A glycine set in a helix, with no side chain to cover the backbone, is the most distinctive residue of this site on the hemerythrin-like domain-containing protein from Terasakiella. Polar residues surround it, with an N-terminal loop on one side and a hydrophobic patch on the other. The binder is a 114-residue nanobody. All structures and changes in binding described here are computed predictions, and none has been checked by measurement.

Target sequence: MADGMEQLFWNEKKYSVGCDTIDQQHKQIFGLINQLSTASSEMIDDEMIMAILEELLEYSQEHLRYEEEVMEKCNYADLENHKQQHWQYLEKVSALSVSAMGAEKEATKDIVTFLNKWWGQHILAEDMKYRPAIEKMKGKI

Starting nanobody: QVQLVESGGGLVQAGGSLRLSCAASGSSIGRFLMGWYRQAPGKQRELVAAIFIGRGIYYADSVKGRFTLSRDNAKNTVYLQMNSLKPEDTAVYYCNVQFADEYWGQGTQVTVSS

This is the structural model for those sequences.
Amino acid sequence: MADGMEQLFWNEKKYSVGCDTIDQQHKQIFGLINQLSTASSEMIDDEMIMAILEELLEYSQEHLRYEEEVMEKCNYADLENHKQQHWQYLEKVSALSVSAMGAEKEATKDIVTFLNKWWGQHILAEDMKYRPAIEKMKGKI
Amino acid sequence: QVQLVESGGGLVQAGGSLRLSCAASGSSIGRFLMGWYRQAPGKQRELVAAIFIGRGIYYADSVKGRFTLSRDNAKNTVYLQMNSLKPEDTAVYYCNVQFADEYWGQGTQVTVSS
């Protein structure tokens, strides 16, 4: 429920970046974040929260690598800046995850809040920028 | 788009058992959170039991040891086996499925008489 945590619900018109594989990966990430938000707001034990978080971090690393490969193949001009944003995300989430391993309840809320905001904003603000390059490669532009 | 079909509710005497089921249809739900919430009249809805994507199963303290959640992935169905039922378990039980979207069943009434 919305007890201090927002849910990231997928909306095709809002979030699609024009690549079915990337869109499916973004949906998977939304699903993992939503489960983490539910576990945190229901005060479920730290071991279960950490298991969900580990799955999310592992999947997101694989997704970010795939996304960068697609951007490279379609000659996206701002690829290096986009990769730097991904690196900054990985640094931030790693630091927050270390704090959560210390079994601090506030650290768990901090990482859930960060993940919710970062993924929603990153897709809408940054991932949308490569959509024209993907569509040009597919022969639509 | 996911559709949920709940079944198994009803009236039972204290100490009895009921088995709830929730079948999901539509899209594949293999990595979904699936579980049960309940709401008694005048009370807040509470999470009873859920299977999270990390394969952990959560049970509320009030039902631990009495309720068992299981999942049949081939049928996209989750089951809640409720044993040793008490009058305080009386509530409407809702199936919940969560992924990039959230879905609720219509609810099924469970009534435990003393």

Numbering runs sequentially along each chain and follows no antibody scheme. In the starting model, the binder's CDR3 lies across target G31 and reaches F9 and W10 in the loop. CDR1 meets target Q35 and E55, while CDR2 covers the patch formed by target I44, M48 and I52. Each step makes one mutation in the incumbent, the best design up to that point, and is judged against it.

The first step, D101->E in CDR3, improves predicted binding. Both acids only graze target F9 and W10, but elsewhere binder R31 gains a hydrogen bond to target Q28, and binder Q98 comes to rest on F9. The longer side chain may let the loop settle better while keeping its charge. The mutation is carried forward.

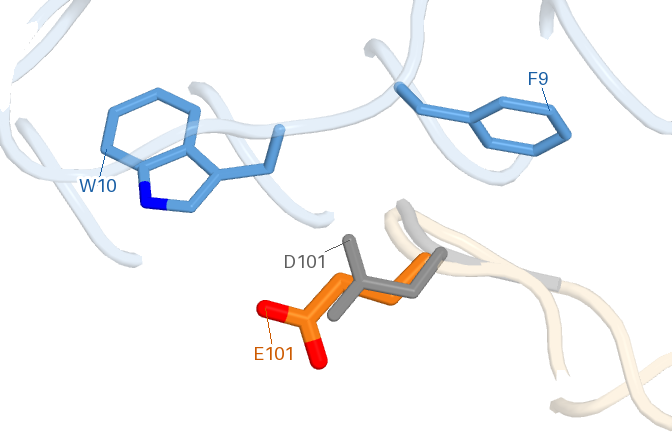
D101->E beside target F9 and W10, with the old side chain gray, the new one orange and target residues blue. In every panel, a dashed line is a polar contact in that particular model; only those that persist from model to model count as bonds in the text.

With I53->S in CDR2, predicted binding is reduced. The isoleucine lies against target L32, Q35 and I52 and hydrogen bonds to Q35 through its backbone, whereas serine holds no lasting contact. Neighboring binder residues pick up some contacts, but binder R31 loses its bonds to target Q28 and Q35. Serine is probably too small and polar for this largely nonpolar surface, and I53 stays.

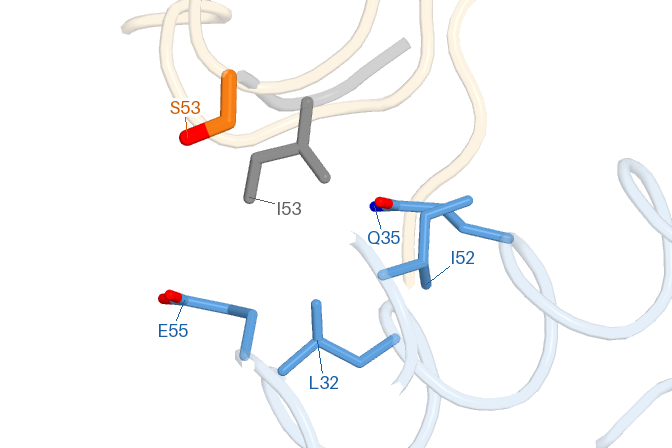
I53->S with target L32, Q35, I52 and E55.

F32->E in CDR1 gives improved predicted binding and joins the incumbent. Either side chain merely brushes target Q35, so the contacts do not explain the gain. One possibility is that a charged group suits this marginal position better than an aromatic ring with little target surface to cover.

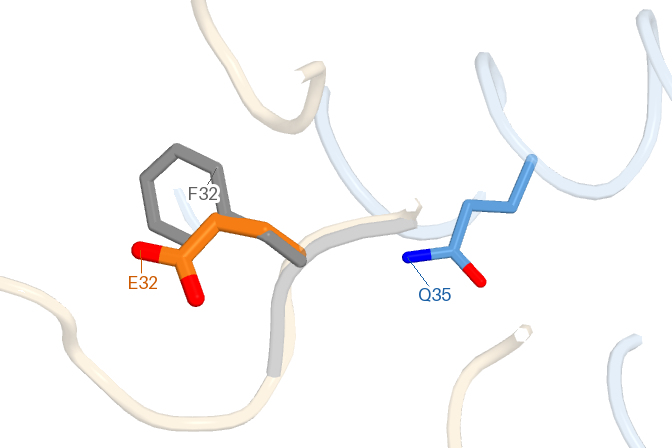
F32->E next to target Q35.

Y58->H in CDR2 improves predicted binding and is also kept. Histidine rests on target I44 just as tyrosine does, and no other contact changes. A smaller side chain may fit this edge of the hydrophobic patch more easily.

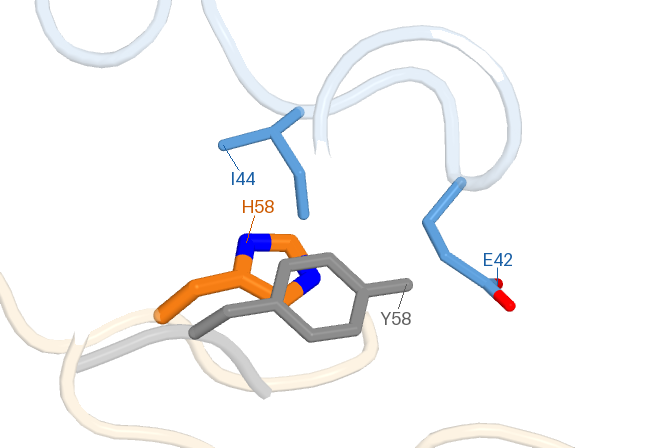
Y58->H with target E42 and I44.

R31->G in CDR1 greatly reduces predicted binding. Arginine lies along target E55 and forms a salt bridge with it, while hydrogen bonding to target Q28 and, through its backbone, to Q35. Glycine keeps none of this, and binder F52 and I53 also lose part of their hold. Length and positive charge both appear to matter, so the incumbent retains R31.

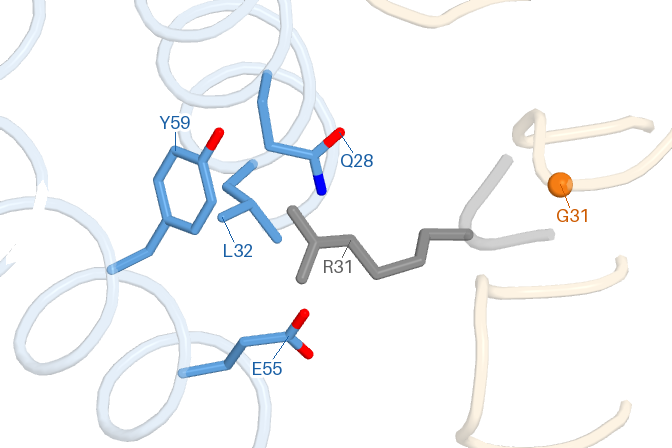
R31->G with target Q28, L32, E55 and Y59.

Predicted binding is reduced by E101->I, which is discarded. Isoleucine skims target F9 and W10 much as glutamate does, leaving no clear cause in the contacts. Despite the aromatic neighbors, a branched hydrophobic side chain seems to find no useful packing here.

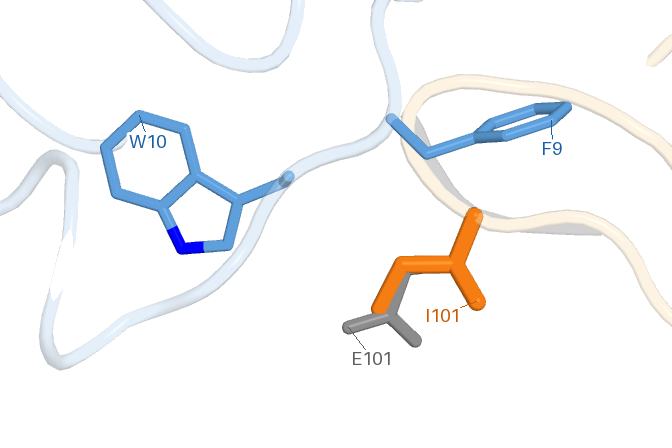
E101->I beside target F9 and W10.

R31->S sharply reduces predicted binding, and the variant cannot be placed reliably on the target. Serine can form hydrogen bonds, but it lacks the reach and charge with which arginine links target Q28 and E55. Together with the glycine result, this suggests that the arginine side chain is an anchor, and it is left in place.

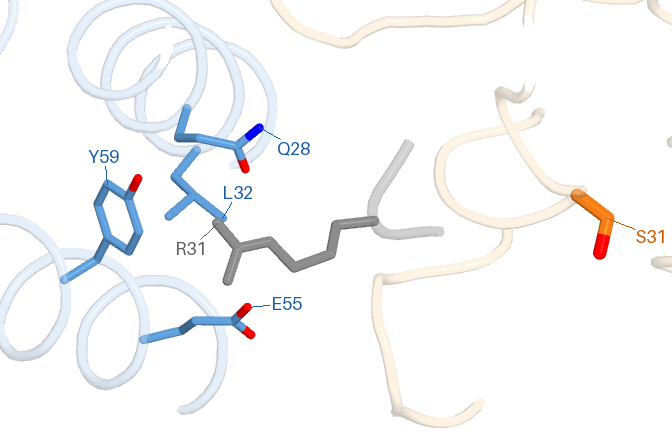
R31->S, with the variant overlaid on the incumbent's pose, near target Q28, L32, E55 and Y59.

After E102->Y in CDR3, predicted binding is much reduced. Glutamate lies against target F9, whereas tyrosine ends up on target E42 and I44, across the site, in an altered pose. Some new packing appears, but binder R31 loses its bond to target Q28, and a salt bridge between binder R55 and target E55 disappears. The ring may favor a different and poorer arrangement, and E102 is retained.

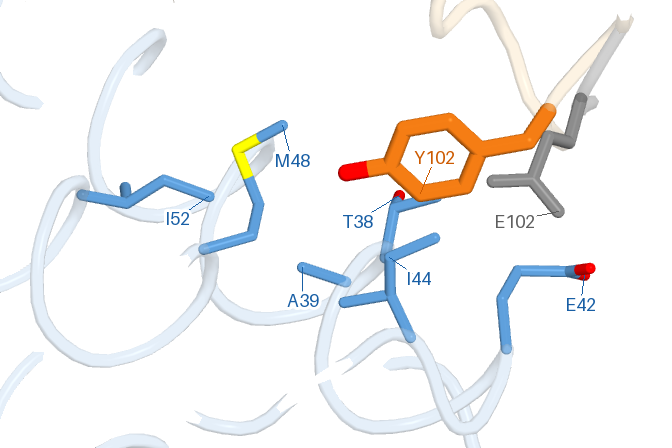
E102->Y, with the incumbent overlaid on the new pose, near target T38, A39, E42, I44, M48 and I52.

F52->N in CDR2 brings a large reduction in predicted binding and leaves no dependable pose. The phenylalanine sits among target T38, A39, I44, M48 and I52, at the heart of the hydrophobic patch. A short polar amide presumably cannot fill that space or repay the cost of shedding its water. The ring stays.

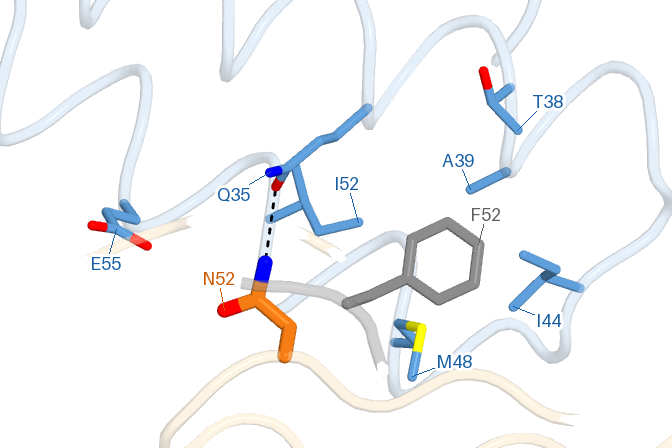
F52->N with target Q35, T38, A39, I44, M48, I52 and E55.

For F99->L in CDR3, predicted binding is strongly reduced and the binder's placement becomes uncertain, so the mutation is dropped. Phenylalanine covers target Q28 and G31, and its backbone hydrogen bonds to target N34. Glycine leaves a flat stretch of helix that a ring can lie on closely. Branched leucine probably matches that shape poorly, even though it is hydrophobic.

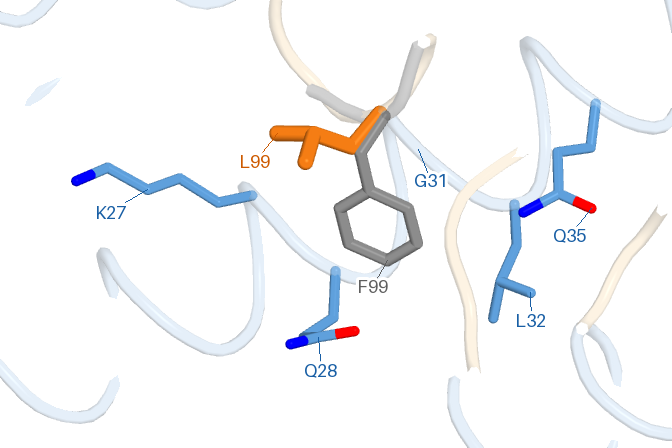
F99->L with target K27, Q28, G31, L32 and Q35.

H58->V leaves predicted binding essentially unchanged. Valine keeps the contact with target I44 and adds one with M48, to no evident benefit. Both residues are smaller than the original tyrosine, which suggests that modest size matters more here than polarity. The incumbent keeps H58.

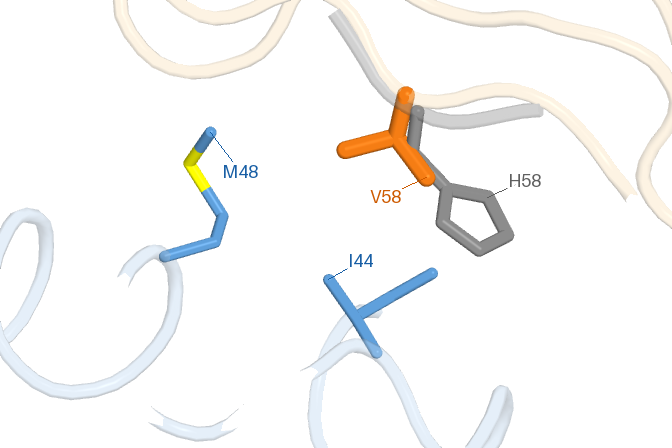
H58->V against target I44 and M48.

A100->I in CDR3 reduces predicted binding severely, and no trustworthy pose emerges. Alanine tucks against target K27 while its backbone hydrogen bonds to the backbone of target W10. So close an approach likely leaves no room for a bulky, branched side chain. A100 is retained.

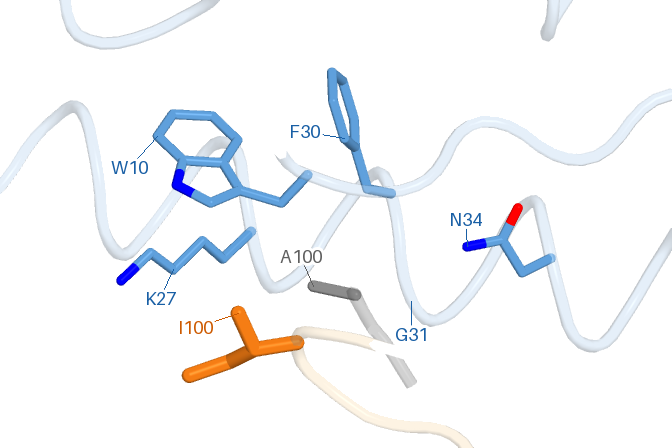
A100->I, with the variant overlaid on the incumbent's pose, near target W10, K27, F30, G31 and N34.

F99->R greatly reduces predicted binding and is set aside. The backbone bond to target N34 survives, but the packing on target Q28 and G31 is gone, as is the bond from binder R31 to Q28. Since neither leucine nor arginine substitutes for it, the flat aromatic ring looks like the feature this surface needs.

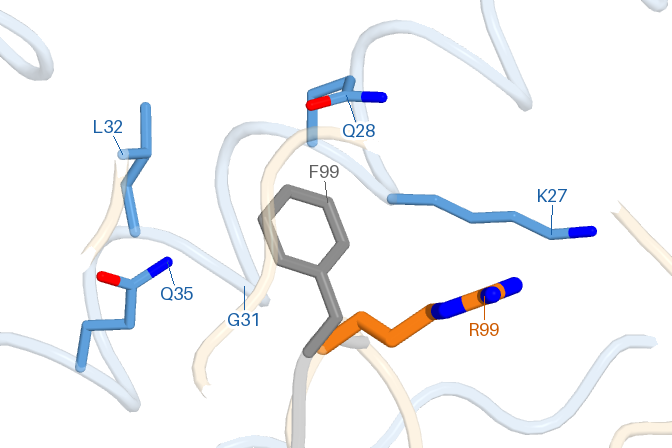
F99->R with target K27, Q28, G31, L32 and Q35.

With E101->G, predicted binding is far lower. Glycine retains a faint touch on target F9 but none on W10, and binder R31 again loses target Q28. Glutamate outperforms aspartate, isoleucine and glycine with hardly any direct contact, so its role may be to support the shape of CDR3. It remains in the incumbent.

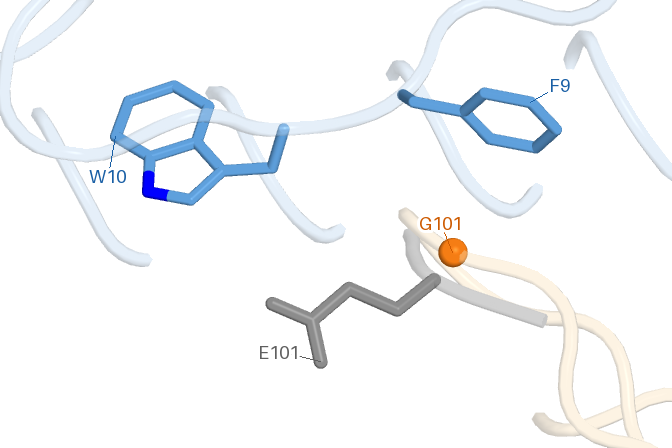
E101->G beside target F9 and W10.

E32->F, which restores the starting residue, reduces predicted binding by a wide margin. Both side chains again only brush target Q35, and binder I53 loses its contact with target A51. That small change hardly accounts for so large an effect, but the direction agrees with the earlier comparison at this position. E32 stays.

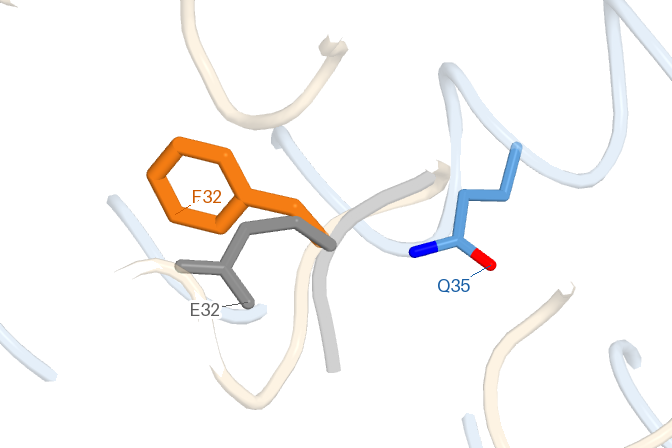
E32->F next to target Q35.

The best design overall carries F32->E + Y58->H + D101->E. Its predicted binding is greatly improved over the start, and its interface is modelled with confidence.

Final nanobody: QVQLVESGGGLVQAGGSLRLSCAASGSSIGRELMGWYRQAPGKQRELVAAIFIGRGIHYADSVKGRFTLSRDNAKNTVYLQMNSLKPEDTAVYYCNVQFAEEYWGQGTQVTVSS

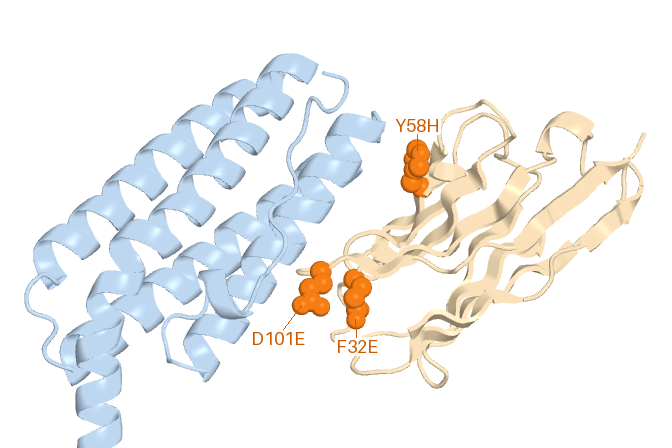
The final complex, with the target pale blue, the binder pale orange and the side chains that differ from the start as orange spheres.

For this target, the predictions favor a binder that holds the hydrophobic patch, the helix face and the N-terminal loop together. Binder F52 supplies a large nonpolar ring for target I44, M48 and I52, with hydrophobic I53 beside it. Binder F99 lays a flat ring over target G31, and small A100 lets the backbone pair with target W10. Binder R31 provides a long, positive side chain spanning target Q28 and E55. Binder L33, L47, R55 and Q98 also contact the target in the final model, but they are untested.

The predicted gains all come from the margins of the interface, where glutamate is favored at binder positions 32 and 101, and histidine or valine at 58. Glutamate is also preferred to tyrosine at 102. The models argue against shortening R31, placing small polar residues at 52 or 53, exchanging the ring at 99 for leucine or arginine, adding bulk at 100, and replacing the peripheral glutamates with hydrophobic residues or, at 101, glycine.